A shallow protein surface poses an awkward chemical problem: a binder has to cover nonpolar side chains and satisfy an exposed strand edge without stranding the charged groups around the rim. Here that surface belongs to 2-amino-4-hydroxy-6-hydroxymethyldihydropteridine pyrophosphokinase from Bacteroidales, an enzyme of folate synthesis. All structures and binding effects below come from a model's calculations, and none has been measured.

Target sequence: MSHYILSIGSNTPDKAGKMAEALQWLDREFGQITVSGIYATKAWSGNAPDYFNMVACVQSSLSAEEMNLKAKEFERSLGRTPQSKNNGSVPMDVDVVISDGTILRPEEYSRPYFTHGLSLIKQM

Starting binder, 81 residues: RPPKSWILEPEGRASPDTPKYRITLKNGNTAEVFIRPKRIHGADLYVIEVRIGDKIYNLYADVNDSDITDQMLETAARLIQ

A model of the two together, with the target as the first chain:
């Protein structure tokens, strides 16, 4: 079993529903999970839509590659397409950031919305 | 603005363990919603805590942004269904 830390976000008008679906997905697919809760992240530029974000710690026997595939499948099920990515619309984004203490995505790891969610988990 | 199906608990009992809203699910179980004011790093926040069975979900609202607060209540409503 490996521990994975996921970064999850949505910036579409229906982000409330998207994030609720993400929580239900985590509960269904992984069972026992630890989550930050859902928080808002305001755009730095002032022109991008606001995000709802969440950080989750899950356990799985899947490899990091298999976890990435599982995350991509979930993103597609919630409407992610190449065209939505191109116009800044993110109905669902699930990144596998950390595996058993190894940083898989250093750029994502350093993002304020990720460090905020991680800090919420560590306070628990 | 919470959904109309959410039942406001009576105000006669002030306790951190008393939910603000109680929702009866179709299976007869109860979901509970607590609204807890917090101040974190100089910012005033509301934590909307949703309890469904043994699951607890936190939604972080902003006291200065009613649109974010309404959207977090929407998220809570979606979880409770």
């Amino acid at each position: 079993m490996s521990h994975y830390i996921l970064s999850i976000g949505s910036n579409t008008p229906d982000k409330a529903g998207k994030m609720a679906e993400a929580l239900q997905w985590l509960d269904r697919e992984f069972g026992q999970i630890t989550v930050s809760g859902i928080y808002a992240t305001k755009a730095w530029s002032g022109n991008a839509p606001d995000y709802f974000n969440m950080v989750a710690c899950v356990q799985s026997s899947l490899s990091a590659e298999e976890m990435n595939l599982k995350a991509k499948e979930f993103e597609r099920s919630l409407g992610r397409t190449p065209q939505s990515k191109n116009n800044g619309s993110v109905p669902m984004d699930v990144d596998v950031v950390i595996s058993d203490g190894t940083i898989l995505r250093p750029e994502e790891y350093s993002r304020p919305y990720f460090t905020h969610g991680l800090s919420l988990i560590k306070q628990m | 603005r919470p959904p109309k199906s959410w039942i406001l608990e009576p105000e006669g009992r002030a306790s951190p363990d008393t939910p603000k809203y109680r929702i009866t699910l179709k299976n007869g179980n109860t979901a509970e919603v607590f609204i807890r004011p917090k101040r974190i790093h100089g910012a005033d926040l509301y934590v909307i805590e949703v309890r469904i069975g043994d699951k607890i979900y936190n939604l972080y609202a902003d006291v200065n942004d009613s649109d974010i607060t309404d959207q977090m209540l929407e998220t809570a409503a979606r979880l409770i269904q």

The binder lays its fifth strand alongside target I38 and its helix across target A16, A20 and F52. Every mutation is in the binder, and each variant is built from and compared with the incumbent, the best design so far.

Problem: Binder N58 and Y60 both form backbone hydrogen bonds with target I38. Y60 also touches target G37, Y39 and L120 and hydrogen-bonds to the backbone of target S36. What does N58L+Y60F do?

Solution: Computed binding hardly moves, and the starting design stays. The S36 bond disappears, as does one between binder Q71 and target K15, but the ring contacts and backbone pairing survive. The tyrosine hydroxyl seems dispensable.

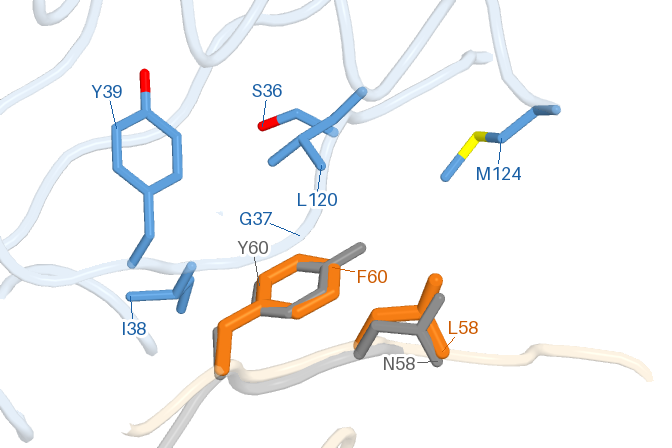
Y60F and N58L near target S36, G37, I38, Y39 and L120, with old side chains gray, new ones orange and target residues blue. Throughout, dashed lines are the polar contacts of just the one model drawn; the discussion ignores those that don't recur across predictions.

Problem: In the helix, Q71 hydrogen-bonds to target K15 and rests on target F52, while T75 meets target A16. How does Q71L+T75G fare?

Solution: Predicted affinity is about the same, so the incumbent stands. L71 keeps F52 without the hydrogen bond, G75 only grazes target A16 and A20, and binder E74 leaves A16. Either the lost contacts matter little or the two mutations offset each other.

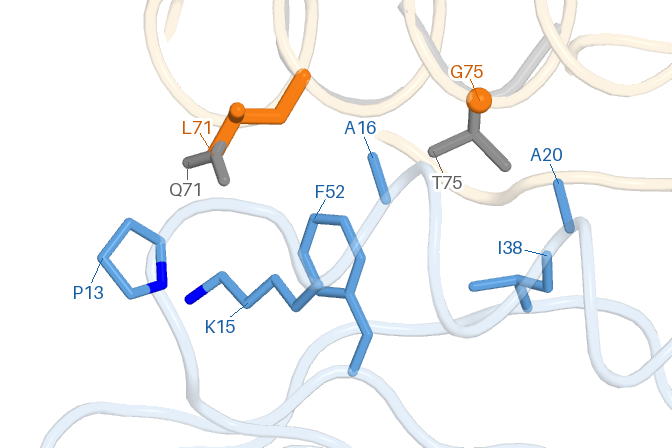
Q71L and T75G beside target K15, A16, A20 and F52.

Problem: Binder M72 lies against target I38, Y39 and F52, Q71 meets target K15 and F52, R78 touches target G17, and D65 brushes target K42. What follows from D65N+Q71F+M72A+R78E?

Solution: The variant is far less likely to bind, by the model, which cannot place it with confidence. Removing most of the methionine probably hollows out the interface, though any of the four mutations could contribute.

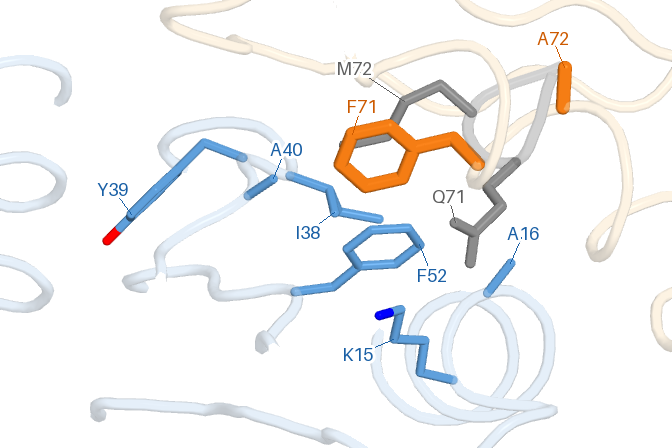
Q71F and M72A with target K15, I38, Y39 and F52.

Problem: Q71E keeps the shape of the glutamine that touches target K15 and F52 but adds a negative charge. How does that play out?

Solution: Computed binding goes down sharply, and no reliable pose emerges. Although a salt bridge to K15 looks plausible, the cost of shielding a carboxylate from water beside F52 may dominate. That would fit the earlier tolerance of uncharged leucine.

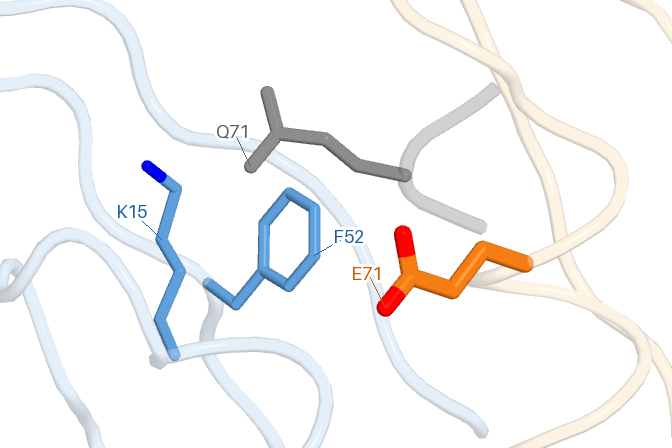
Q71E, laid onto the earlier design's pose, near target K15 and F52.

Problem: Binder I68 sits against target A40, and D17 lies in a loop with no steady target contact. What comes of D17N+I68E?

Solution: The pair is predicted to strengthen binding and becomes the incumbent. E68 keeps A40 and forms a salt bridge with target K42. Binder M72 also reaches A40, while Q71 loses its bond to K15. The charge pair is an appealing explanation, but it does not persist in later structures, and D17N may contribute.

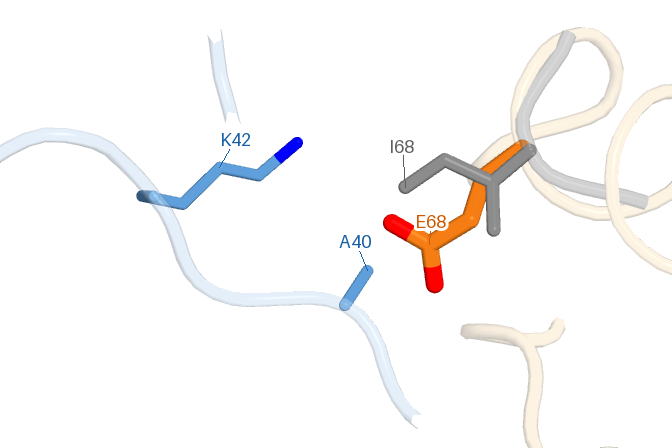
I68E beside target A40 and K42.

Problem: On the pairing strand, L59 leans on target I38. What happens with L59R?

Solution: Predicted affinity decreases steeply, leaving no trustworthy pose, and the mutation is dropped. Arginine's length and positive charge may be hard to accommodate where the binder's strand and helix close over I38.

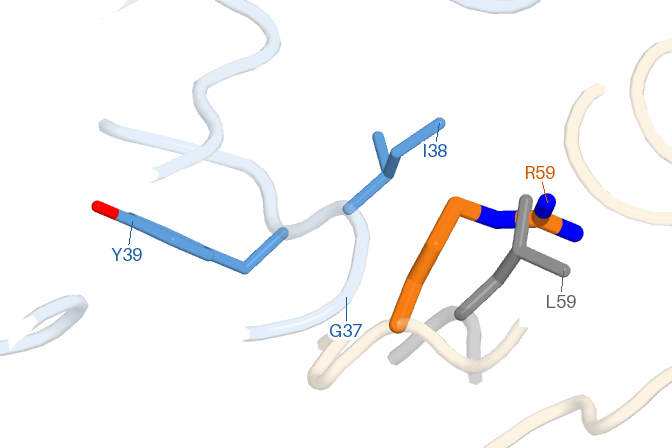
L59R, laid onto the earlier design's pose, beside target G37, I38 and Y39.

Problem: Binder T75 touches only target A16. What is the effect of T75I?

Solution: Computed binding goes up, and I75 is carried forward. It touches target A16, A20, I38 and F52, while binder R78 gains target A20 and M72 gives up target A40. Isoleucine probably fills a nonpolar hollow that threonine leaves partly empty, which would also explain why glycine cost little: threonine was doing little there.

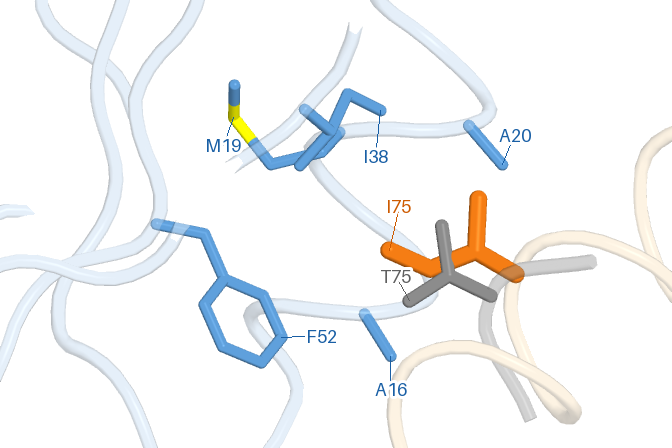
T75I among target A16, M19, A20, I38 and F52.

Problem: Binder M72 spans target I38, Y39 and F52. How does the design respond to M72P?

Solution: By the model, it is much less likely to bind, and its placement becomes uncertain. Proline lacks both methionine's reach and the backbone NH that a helix needs, so lost packing and a distorted helix are both plausible causes.

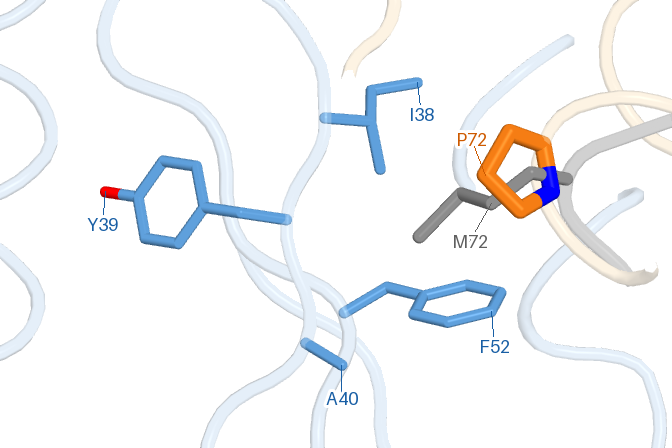
M72P near target I38, Y39, A40 and F52.

Problem: Binder L59 meets target I38, E68 meets target A40, E74 meets target A16, and I75 occupies the hollow. What does L59W+E68Q+E74Y+I75W bring?

Solution: It is predicted to weaken binding greatly, despite plenty of contact. W59 touches target A16, I38 and F52, W75 extends to target L23, Q68 adds F52, and Y74 hydrogen-bonds to target D14. However, binder M72 loses target I38 and Y39, and Y57 loses its bond to target D27. The two tryptophans may be crowding out a better fit.

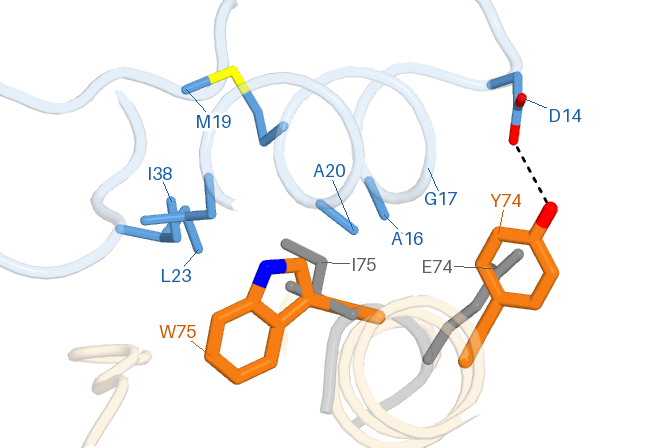
I75W and E74Y with target D14, A16, A20, L23 and I38.

Problem: Binder Y57 covers target L23 and hydrogen-bonds to target D27, while L79 covers target A20 and L23. Where does Y57H+L79R lead?

Solution: Computed binding falls a long way. R79 keeps L23 and gains a salt bridge with D27, but it leaves A20, H57 makes no steady contact, and binder K55 no longer lies against D27. The new charge pair apparently cannot replace the nonpolar cover.

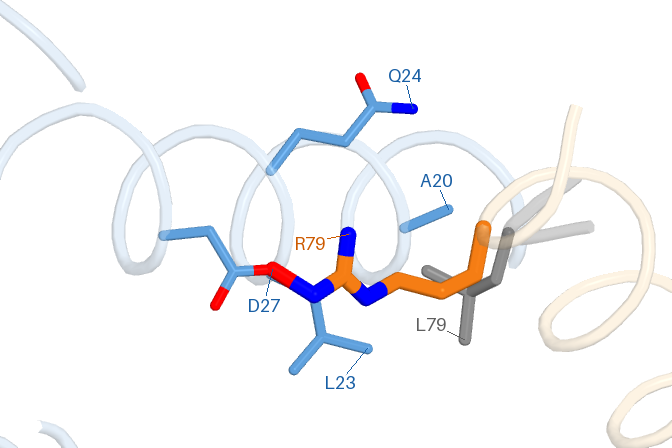
L79R near target A20, L23, Q24 and D27.

Problem: Binder K55 forms a salt bridge with target D27, and L59 touches target I38. Binder R1 and R39 have no steady target contacts. What does R1N+R39K+K55R+L59E change?

Solution: Predicted affinity increases, making this the incumbent. R55 keeps the salt bridge, and E59 only skims I38. Binder R78 releases target A20 and pairs with target D14, and L79 gains target Q24. The hydrogen bonds from binder Y57 to D27 and binder H41 to target Q123 are lost. No single mutation can take the credit, but position 59 evidently tolerates an acid here, so its trouble with arginine is unlikely to reflect charge as such.

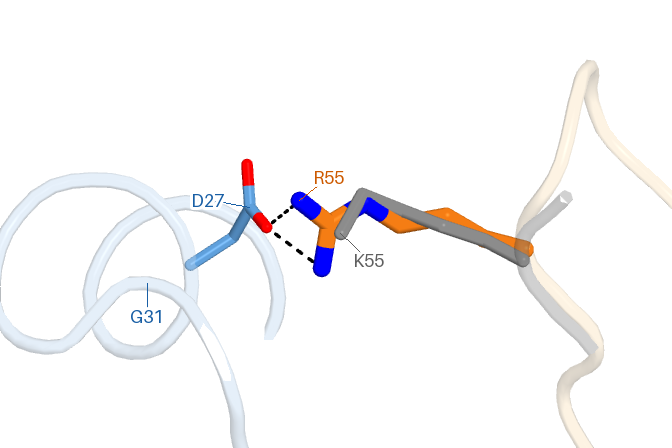
K55R with target D27 and G31.

Problem: Binder I40 touches target L120, and I75 touches target A16, A20, I38 and F52. Binder D67 and T69 make no steady contact. How does I40M+D67E+T69Y+I75V compare?

Solution: This variant is less likely to bind, by the model, and is set aside. M40 adds target H116 and binder Y57 regains target D27, but V75 loses A20 and I38, and binder L79 loses target Q24. An underfilled hollow is a reasonable suspect among the four changes.

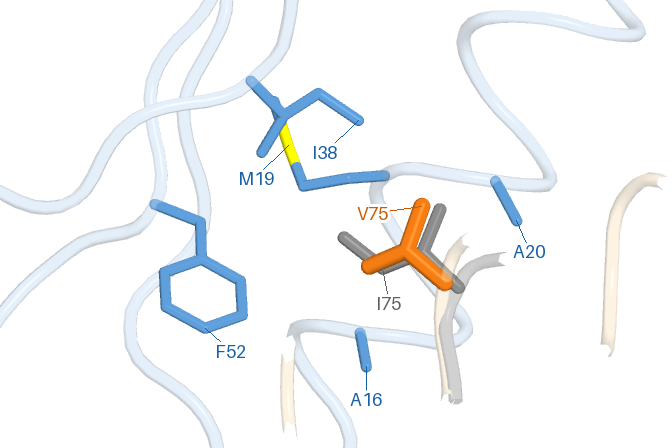
I75V among target A16, M19, A20, I38 and F52.

Problem: Binder Y57 rests on target L23, and E74 on target A16. What is the result of Y57V+E74M?

Solution: The model predicts much weaker binding and settles on no dependable pose. Valine may be too short to cover L23, echoing the histidine variant, though neither replacement of Y57 is tested alone.

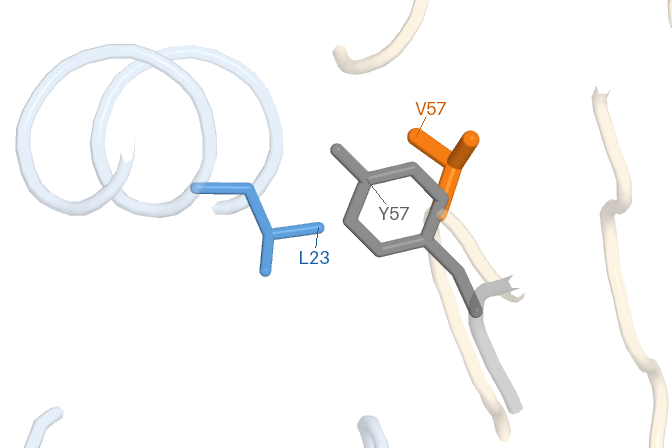
Y57V, laid onto the earlier design's pose, beside target L23.

Problem: R13 sits in a binder loop without steady target contact. Does R13E make a difference?

Solution: Computed binding goes down, so R13 stays. E13 makes no steady contact either. Binder Y57 regains its bond to target D27, R78 regains target A20, and L79 loses target Q24. These shifts do not clearly explain the result.

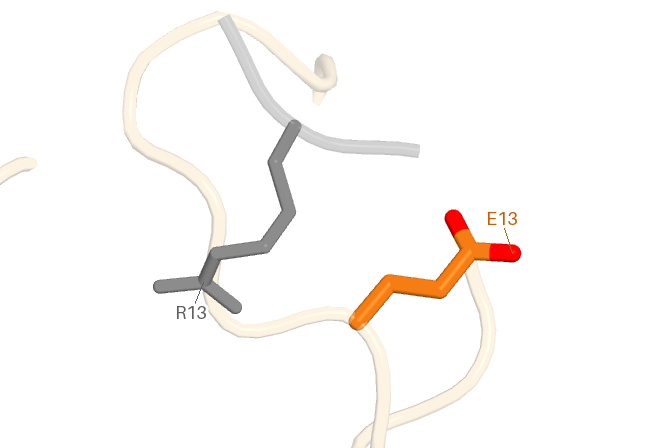
R13E, with the old binder laid onto the new pose and no target residue close enough to draw.

Problem: Binder R55 pairs with target D27, I75 fills the hollow, K38 brushes target Q123, and L25 has no steady target contact. What about L25A+K38E+R55K+I75T?

Solution: Predicted affinity drops heavily, with no convincing pose. Threonine presumably gives back the packing that isoleucine gained. Yet the starting design docks with both T75 and K55, so L25A or K38E may add to the damage, perhaps by disturbing the binder's fold.

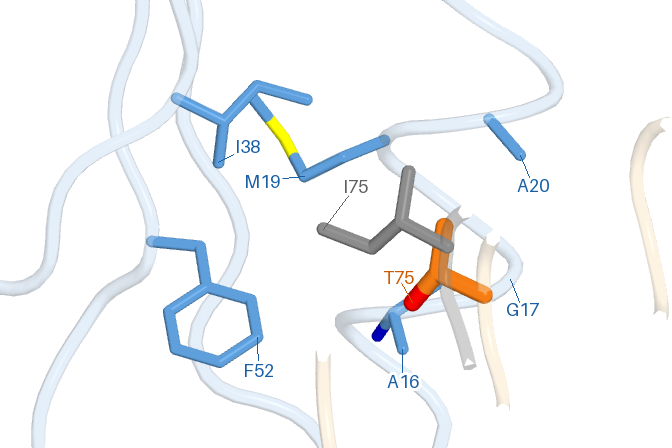
I75T, laid onto the earlier design's pose, among target A16, A20, I38 and F52.

Problem: Binder I40 touches target L120, E59 skims target I38, Q71 meets target F52, and R78 contacts target D14 and G17. How does I40G+E59L+Q71W+R78N turn out?

Solution: It is far less likely to bind, by the model, and cannot be docked reliably. Glycine may loosen its strand, tryptophan may crowd F52, and asparagine cannot keep the salt bridge to D14. These effects cannot be separated.

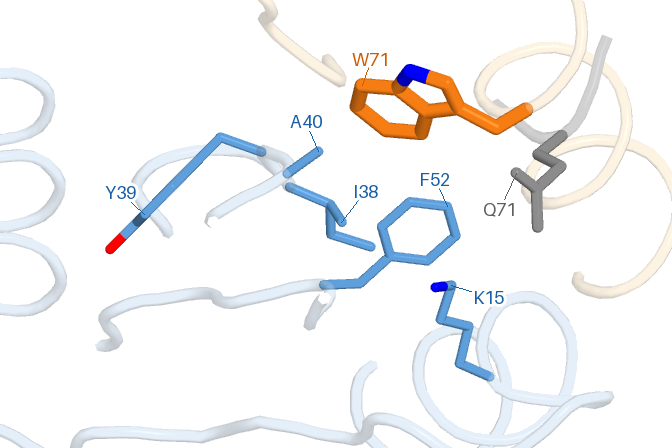
Q71W near target K15, I38, Y39, A40 and F52.

Problem: P2, near the binder's N-terminus, makes no steady target contact. What does P2R do?

Solution: The mutation is predicted to weaken binding and is not kept. R2 finds no steady partner. Binder R78 gains target A20, while I40 loses target L120 and L79 loses target Q24. Why such a remote change has this effect is unclear.

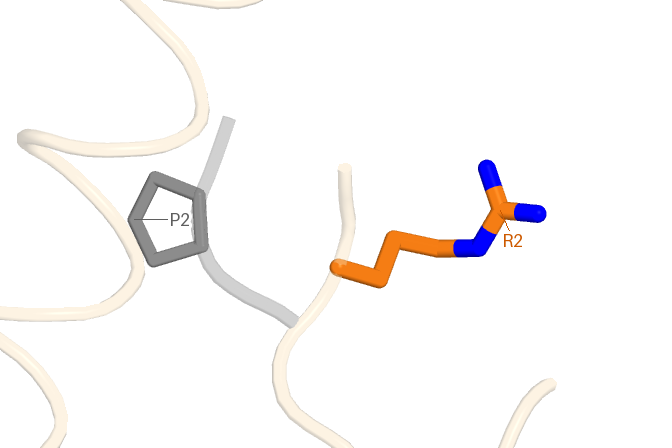
P2R, with the old binder laid onto the new pose and no target residue near enough to show.

The best design overall carries R1N+D17N+R39K+K55R+L59E+I68E+T75I. It has a confidently modelled interface and is predicted to bind far better than the starting design.

Final binder: NPPKSWILEPEGRASPNTPKYRITLKNGNTAEVFIRPKKIHGADLYVIEVRIGDRIYNEYADVNDSDETDQMLEIAARLIQ

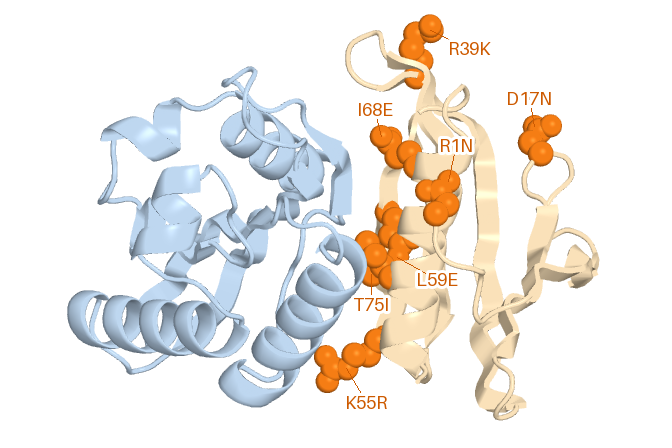
The final complex, with the target pale blue, the binder pale orange and side chains that differ from the start as orange spheres.

Against this target, the predictions favor a paired strand backed by snug nonpolar packing. Binder positions 58 and 60 supply backbone hydrogen bonds to target I38, and an aromatic ring at 60, with or without a hydroxyl, covers target G37, Y39 and L120. The clearest single gain is isoleucine at 75, between target A16, A20, I38 and F52. Methionine at 72 spans target I38, Y39 and F52, while tyrosine at 57 and leucine at 79 cover target L23.

Charges appear best placed at the rim, with a basic residue at 55 facing target D27, arginine at 78 facing target D14, and glutamate accepted at 68 beside target A40. The predictions disfavor glutamate at 71, arginine at 59 and proline at 72. Less certainly, they argue against tryptophans in the central patch or smaller residues at 57, 72 and 75. An added salt bridge or hydrogen bond is not expected to make up for a poorer nonpolar fit.